# Antibody variants against a DUF771 protein

The target is a DUF771 domain-containing protein from Lactobacillaceae.

Target sequence: MQELKIPNSNITVHFEKQVQLISTETIQQLENQSLLGRTWKVHDVAQRLNKGDNWVRKYILNNPRYLADFNQMEAEGTVWKPHGTSPWLFKATAFAQWLEDHMSEFQLNGNQK

Starting Fv, with heavy (HC) and light (LC) chains each numbered sequentially: VH: QVQLVQSGAEVKKPGASVKVSCKASGYTFTSSFMHWVRQAPGQGLEWIGYINIGFGDAYYNQKFKNRVTMTRDTSTSTAYMELSRLRSEDTAVYYCARDDLSGEDGYIIMDIWGQGTTLTVSS VL: DIQMTQSPSSLSASVGDRVTITCKASQSLDDTGESYLNWYQQKPGKAPKLLIYAASNLQSGVPSRFSGSGSGTDFTLTISPVQAEDFATYYCQQDLSLPYTFGAGTKLELK

In silico complex, binder last:
């Protein structure tokens, strides 16, 4: 039985199960760290960078600087380029690492957060 | 006023090279891509490629088989396209068109075009 | 490469008519709920002018008589009502996948 007493009040909260108080922000961070076995779409990449989907398409996916990297990643089975009705797909663990390795090149501060 | 002003008409012989310039004004040149598009007489538009002005990296349509080179000079706000080993079928009007990356959503490409540079290749 | 097929290759219309130009892509131009198709107008001796981006969005300064619609592989540019200044050649163009590609054009002639 776990209890939380509210300071400067006569209120005590009782929990039937063991709980932890964590912020919504911390919960979201833990969920986002779970990349294993996950595929990303363009929107997932954009959310990771705090940018719009079209910004990612234009500045990253169609950027001539990175095309050779994406060709290599497609050959390795970590990126799937659009074909017919199939969208861009990314292996989240591999692509998250690629983003981290190139983040200084994206000029994120020059275009607002 | 956003403006792209291209170099003047060129007459070349087969096997020569041409370098077309495109001077930009009225916007942040280094936060943009520059596209190059050509149009043969009486024909439609053909996309040649584009250059990321900030980094200088370029993508070329494979139809040009390593005959095209795109460069820029950020100190003069000028983009360049060089086409080598010219053939008579390279006779066309060559356009530059900006792709302004400072916009919030990035949907718009090729919103402002240069006036065109006429290239004539004849023996 | 994504092939873009426009039809018709040319048409004639009178001032006041409703005109429809079609564009078909060899594969879907959709991603993330958006269609990556643009429309340009080109008058003789002039550079192309952007009319429509992302299939249906009107570029700033373009009259509201121009409209774009469609998704997937099938797209339409509509001009209603046609004005005398609208005779020109119209091009669709995809910006989903490199290399970017244009349709062959549709020439609108006023009669």
């Amino acid at each position: 039985m776990q209890e939380l007493k509210i300071p400067n009040s006569n209120i005590t909260v009782h929990f039937e199960k063991q709980v932890q108080l964590i912020s919504t922000e911390t919960i979201q961070q833990l969920e986002n760290q779970s990349l294993l076995g996950r595929t990303w779409k363009v929107h997932d990449v954009a959310q990771r960078l705090n940018k719009g989907d079209n910004w990612v398409r234009k500045y990253i996916l169609n950027n001539p600087r990175y095309l050779a990297d994406f060709n290599q990643m497609e050959a390795e089975g970590t990126v799937w380029k659009p074909h017919g009705t199939s969208p861009w797909l990314f292996k989240a663990t591999a692509f998250a690492q690629w983003l981290e390795d190139h983040m200084s090149e994206f000029q994120l501060n020059g275009n607002q957060k | 006023q956003v403006q792209l002003v291209q170099s003047g008409a060129e007459v070349k012989k087969p096997g020569a090279s041409v370098k077309v310039s495109c001077k930009a004004s009225g916007y942040t040149f280094t936060s943009s891509f520059m596209h190059w598009v050509r149009q043969a007489p009486g024909q439609g538009l053909e996309w040649i490629g584009y250059i990321n002005i900030g980094f200088g990296d370029a993508y070329y349509n494979q139809k040009f088989k390593n005959r095209v080179t795109m460069t820029r000079d950020t100190s003069t706000s000028t983009a360049y396209m060089e086409l080598s080993r010219l053939r008579s079928e390279d006779t066309a009007v060559y356009y530059c068109a900006r792709d302004d990356l400072s916009g919030e959503d990035g949907y718009i490409i090729m919103d402002i075009w240069g006036q065109g540079t006429t290239l004539t290749v004849s023996s | 490469d994504i092939q873009m097929t426009q039809s018709p290759s040319s048409l004639s219309a009178s001032v006041g008519d409703r005109v429809t130009i079609t564009c078909k892509a060899s594969q879907s131009l959709d991603d993330t709920g958006e269609s990556y198709l643009n429309w340009y107008q080109q008058k003789p001796g002039k550079a192309p002018k952007l009319l429509i981006y992302a299939a249906s969005n009107l570029q700033s300064g373009v009259p509201s008589r121009f409209s774009g619609s469609g998704s997937g592989t099938d797209f339409t540019l509509t001009i209603s009502p046609v004005q005398a200044e609208d005779f020109a050649t119209y091009y669709c163009q995809q910006d989903l996948s490199l290399p970017y590609t244009f349709g062959a054009g549709t020439k609108l002639e006023l009669k």

All structures and outcomes here are a model's predictions, plausible but untested by experiment.

## CDR-H2 and CDR-L1

Round 1 introduces HC Asp57Gln/Ala58Trp and ranks far worse than the starting design, which remains the baseline, or best design so far. In CDR-H2, Asp57 lies against target Pro64 and forms a salt bridge with Arg65, while Ala58 only grazes Pro64. The variant cannot be placed reliably on the target. Lost charge, added bulk or both could be responsible.

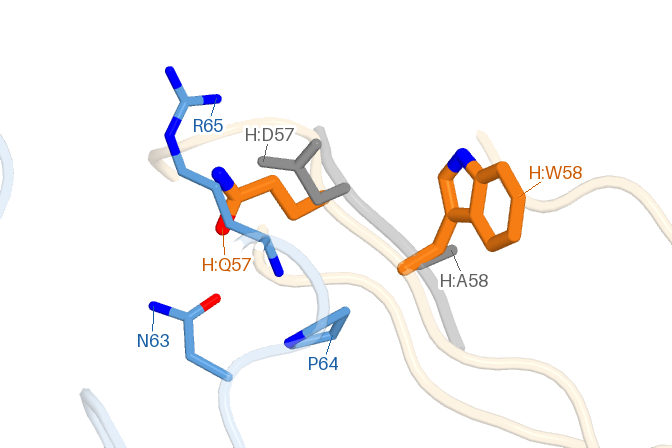
HC Asp57Gln/Ala58Trp overlaid on the earlier pose near target Asn63, Pro64 and Arg65, with old side chains gray, new ones orange and target residues blue. These views use one predicted model apiece and draw its polar contacts as dashes; the text goes by what most predictions agree on, which may be fewer bonds.

In round 2, LC Tyr36Phe leaves predicted affinity about level and is not kept. Removing this CDR-L1 hydroxyl costs hydrogen bonds to target Asn54 and Arg57, but the ring still rests against both. A new hydrogen bond from LC Thr32 to Arg57 may compensate.

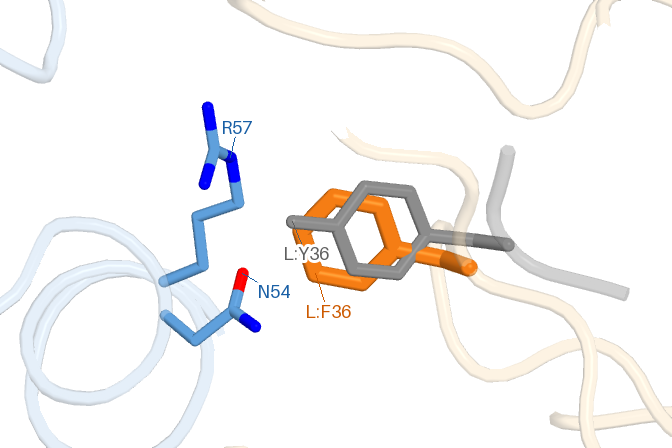
LC Tyr36Phe beside target Asn54 and Arg57.

Round 3, LC Gln27Arg, ranks about the same, so the baseline stands. Glutamine sits against target Gly84, whereas arginine only skims the loop from Pro82 to Gly84. The added charge appears to find no partner there.

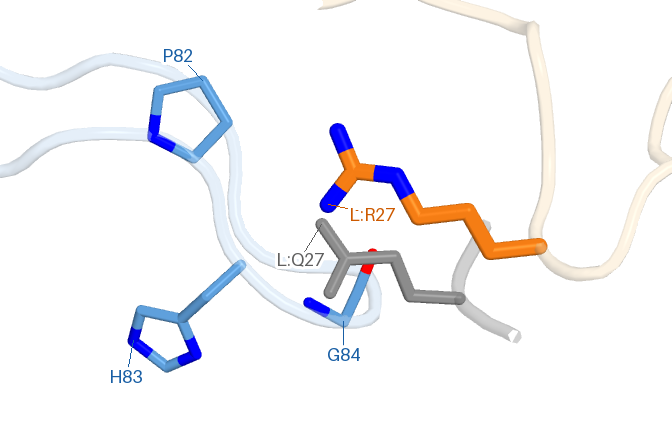
LC Gln27Arg beside target Pro82, His83 and Gly84.

HC Tyr50Glu/Asp57Glu, in round 4, is expected to hurt and is dropped. Tyr50 of CDR-H2 hydrogen-bonds to the backbone of target Asn62 and leans on Pro64. The changes remove that ring and lengthen the acid facing target Arg65, but the resulting pose is too uncertain to show which matters.

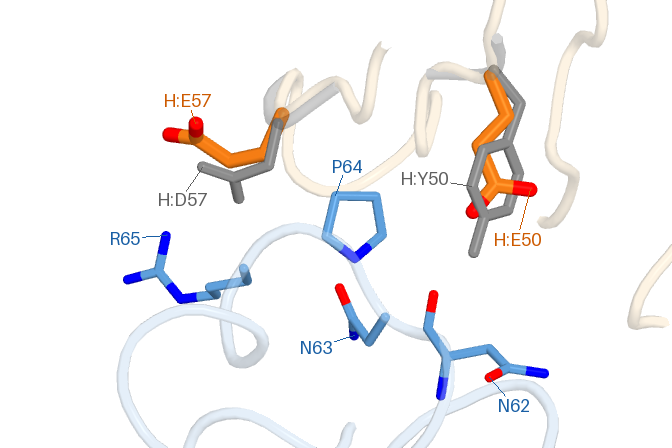
HC Tyr50Glu/Asp57Glu overlaid on the earlier pose near target Asn62, Asn63, Pro64 and Arg65.

## CDR-H3 and the helix around target Lys58

Round 5 makes HC Leu101Gly, and predicted affinity rises, giving a new baseline. Leucine packs against target Tyr59, while glycine only brushes Lys58, Tyr59 and Lys113. HC Phe33 gains contact with target Lys58, although the light chain loses some packing. Removing the side chain may let CDR-H3 settle more comfortably against the helix.

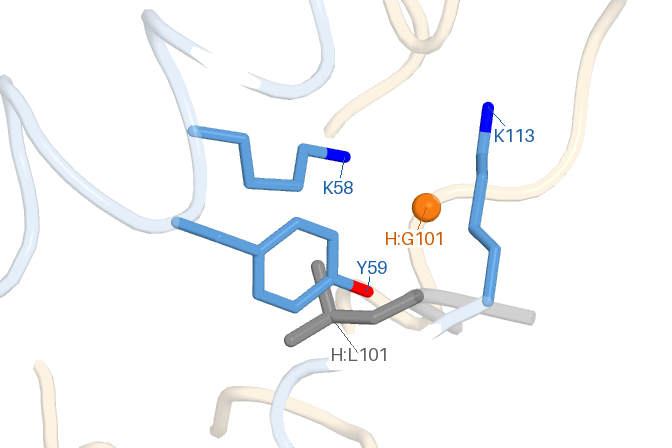
HC Leu101Gly beside target Lys58, Tyr59 and Lys113.

HC Tyr107Ser ranks better in round 6 and is carried forward. Serine keeps tyrosine's contact with target Asn54 but not its hydrogen bond. Nearby, HC Asp105 now meets target Gly52 and Trp55, forming a backbone-to-backbone hydrogen bond with the latter. This closer fit seems to outweigh the loss of the LC Asp31 salt bridge and LC Tyr36 hydrogen bond to target Arg57.

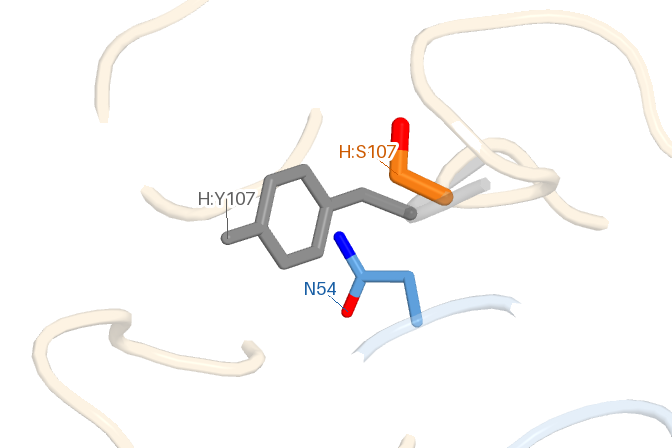
HC Tyr107Ser beside target Asn54.

With HC Phe33Leu/Gly106Asp in round 7, predicted affinity falls, and neither change is kept. Phe33 of CDR-H1 spans target Lys58, Tyr59 and Pro64, but leucine reaches only Lys58. Asp106 retains glycine's backbone hydrogen bond to Lys58 and adds contact with target Asn54 and Trp55, while HC Asp105 loses packing. Either change could account for the cost.

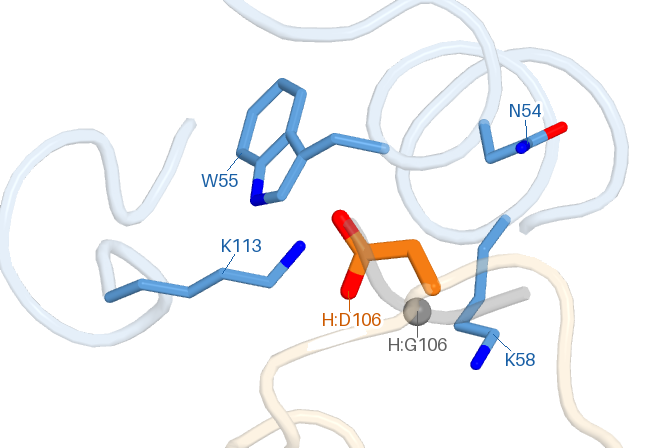
HC Gly106Asp beside target Asn54, Trp55, Lys58 and Lys113.

Round 8 tries HC Gly101Tyr, which ranks far worse, so glycine stays. Tyrosine adds packing against target Tyr59 and Gln107 and a backbone hydrogen bond to Tyr59, yet HC Phe33, Phe55 and Asp105 each lose a contact. Since glycine outranks both leucine and tyrosine, bulk here probably disturbs the surrounding fit.

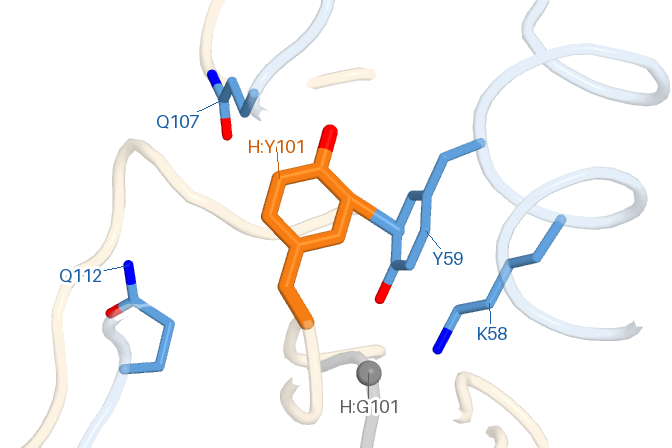
HC Gly101Tyr beside target Lys58, Tyr59, Gln107 and Gln112.

In round 9, HC Asp99Glu is expected to hurt greatly and is set aside. Aspartate lies against target Lys58 and forms a salt bridge with it, whereas the glutamate variant has no dependable pose. The charge is unchanged, which suggests that side-chain length is critical.

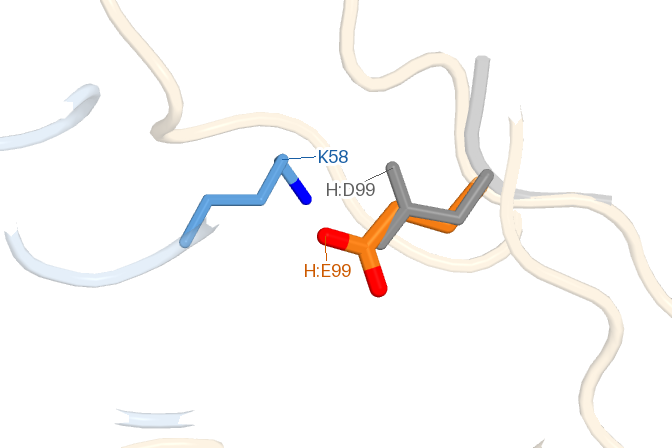
HC Asp99Glu overlaid on the earlier pose near target Lys58.

## CDR-H2 and the CDR3 loops

Round 10 combines HC Phe55Trp/Asp57Gly, and predicted affinity falls sharply, leaving the baseline in place. Phe55 fits against target Arg65, Glu105 and Asn109, next to the Asp57 salt bridge. The variant's placement is uncertain, so a crowded ring and a loosened loop are only possible explanations.

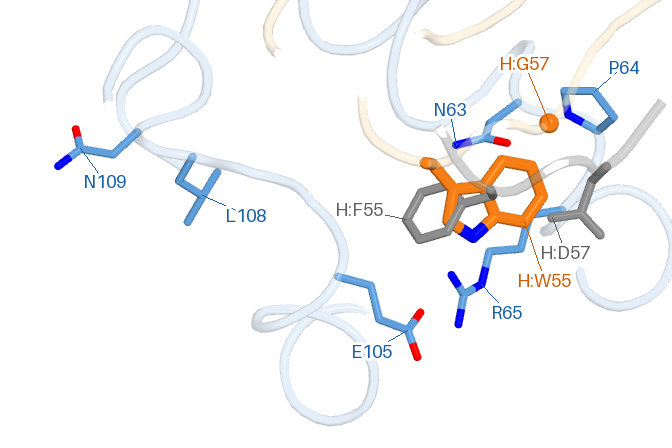
HC Phe55Trp/Asp57Gly beside target Asn63, Pro64, Arg65, Glu105, Leu108 and Asn109.

HC Asp99Glu/LC Leu96Trp ranks far worse in round 11 and is discarded. Leu96 of CDR-L3 touches target Pro82 in the baseline, but the new contacts cannot be assigned. Because Asp99Glu alone is very costly, the pair says little about tryptophan.

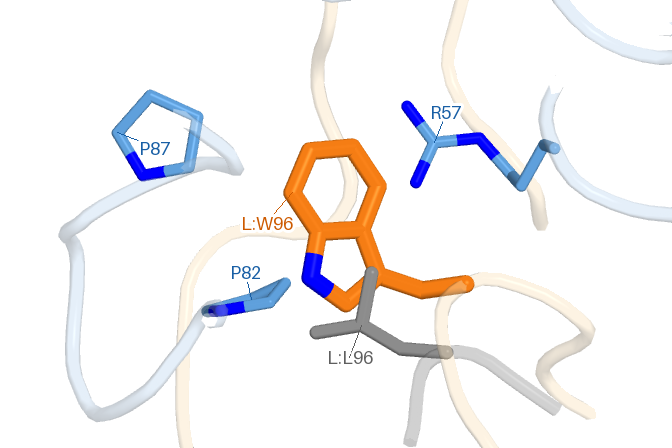
LC Leu96Trp beside target Arg57, Pro82 and Pro87.

Round 12 tests HC Asp57Gln alone. It is expected to hurt badly, and aspartate is retained. The neutral amide cannot reproduce the salt bridge to target Arg65, and no trustworthy pose emerges. Glutamine is thus unfavorable even without the neighboring tryptophan of round 1.

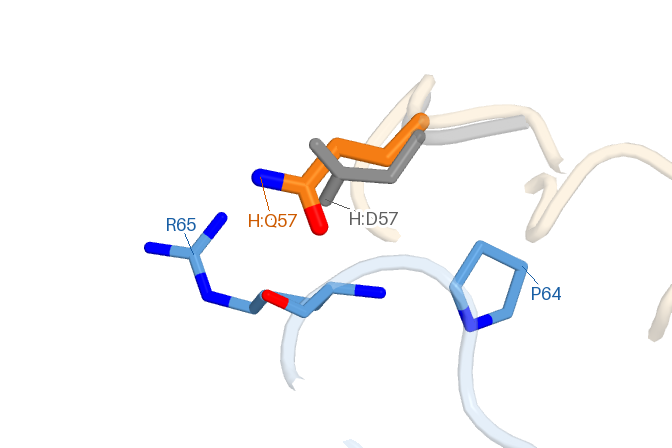
HC Asp57Gln overlaid on the earlier pose near target Pro64 and Arg65.

In round 13, HC Gly54Phe/Gly106Ser ranks far better and becomes the baseline. Gly54 of CDR-H2 has no steady partner, whereas phenylalanine reaches target Leu108, Asn109 and Gln112. Ser106 gives up glycine's backbone hydrogen bond to target Lys58, and HC Asp105 loses some contact with Trp55, but the backbones of HC Asp100 and Gly101 now bond to target Lys58 and Tyr59, respectively. Both the newly covered surface and the rearranged CDR-H3 may contribute, as neither change is tested alone.

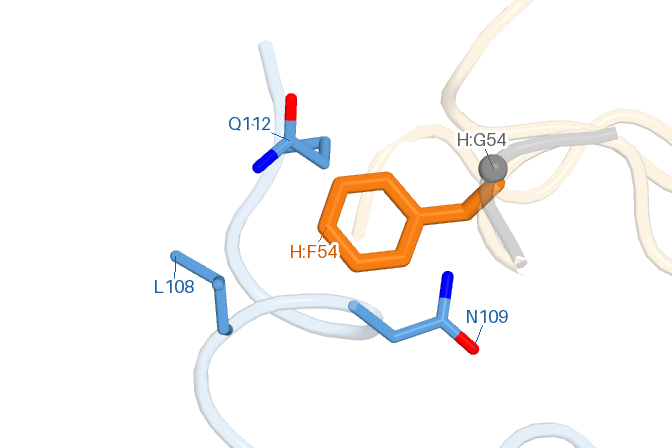
HC Gly54Phe beside target Leu108, Asn109 and Gln112.

Round 14 makes HC Asp57Ala, with little effect on predicted affinity, and the change is not adopted. Alanine loses the salt bridge but still nestles against target Pro64 and Arg65. In this baseline, at least, the charge is dispensable, so glutamine's earlier cost may reflect shape.

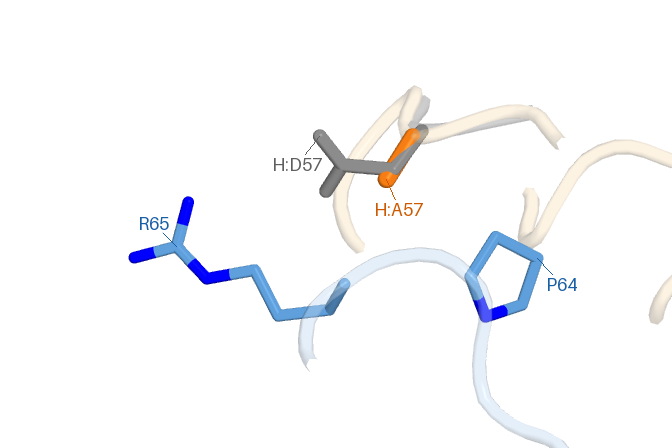
HC Asp57Ala beside target Pro64 and Arg65.

With HC Ser102Thr/Asp105Tyr in round 15, predicted affinity falls steeply, and the baseline holds. In CDR-H3, Ser102 scarcely reaches the target, but Asp105 contacts target Gly52 and Asn54 and hydrogen-bonds to the backbone of Asn54 and Trp55. A small carboxylate suits the exposed amides at the start of a helix. Its loss is a plausible cause, although the changes come together and the new pose is unresolved.

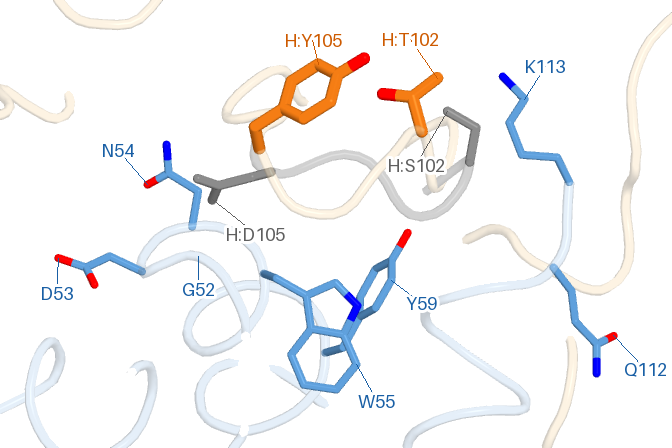
HC Ser102Thr/Asp105Tyr beside target Gly52 to Trp55, Tyr59, Gln112 and Lys113.

Round 16, HC Asp57Thr, ranks far worse and is not kept. Threonine replaces the acid facing target Pro64 and Arg65, and the model cannot settle on a pose. Since alanine is tolerated in the same baseline, lost charge is not a sufficient explanation. Branching close to the backbone may fit this site poorly.

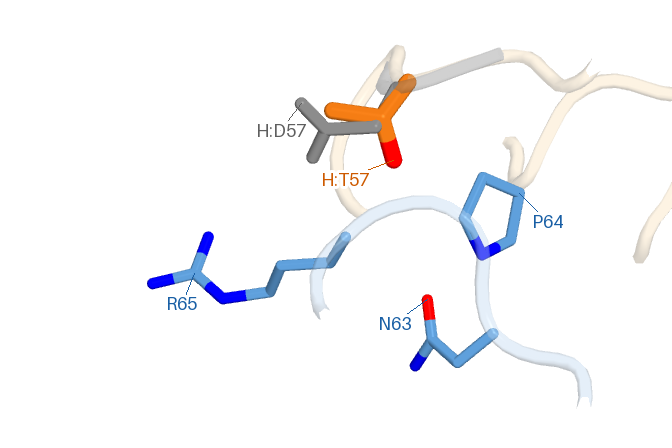
HC Asp57Thr beside target Asn63, Pro64 and Arg65.

## The whole interface

The best design is that of round 13, carrying HC Gly54Phe/Leu101Gly/Gly106Ser/Tyr107Ser. It ranks far better than the start, and its interface is predicted with confidence.

Final sequence: VH: QVQLVQSGAEVKKPGASVKVSCKASGYTFTSSFMHWVRQAPGQGLEWIGYINIFFGDAYYNQKFKNRVTMTRDTSTSTAYMELSRLRSEDTAVYYCARDDGSGEDSSIIMDIWGQGTTLTVSS VL: DIQMTQSPSSLSASVGDRVTITCKASQSLDDTGESYLNWYQQKPGKAPKLLIYAASNLQSGVPSRFSGSGSGTDFTLTISPVQAEDFATYYCQQDLSLPYTFGAGTKLELK

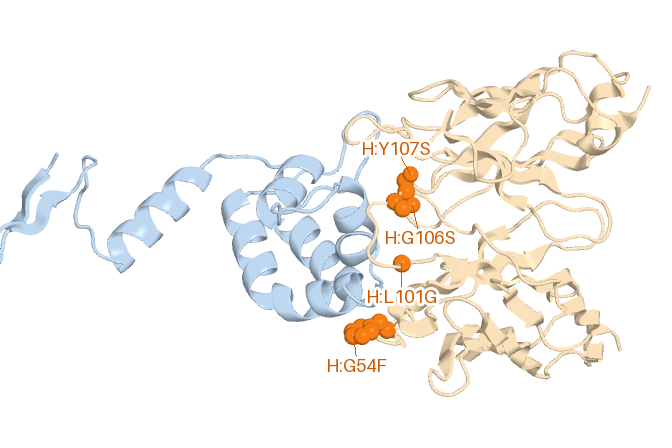
The final complex, with the target pale blue, the binder pale orange and side chains that differ from the start as orange spheres.

Along the target helix bearing Asn54 and Lys58, the predictions favor a CDR-H3 with short side chains: aspartate at HC 99 for the salt bridge, glycine at HC 101 and serine at HC 107. Aspartate at HC 105 also appears useful for bonding to the target backbone.

From target Tyr59 and Pro64 across to Leu108, they favor aromatic rings at HC 33, 50, 54 and 55, with Ser106 accompanying Phe54, though all of this evidence comes from paired changes. HC 57 accepts aspartate or, in the final design, alanine. The light chain covers target Arg57 and the loop around Gly84, and it tolerates Gln27Arg or Tyr36Phe without predicted gain.

The predictions disfavor bulk at HC 101, a longer acid at HC 99, and glutamine or threonine at HC 57. At these positions, size and shape appear to matter more than extra contacts or charge alone.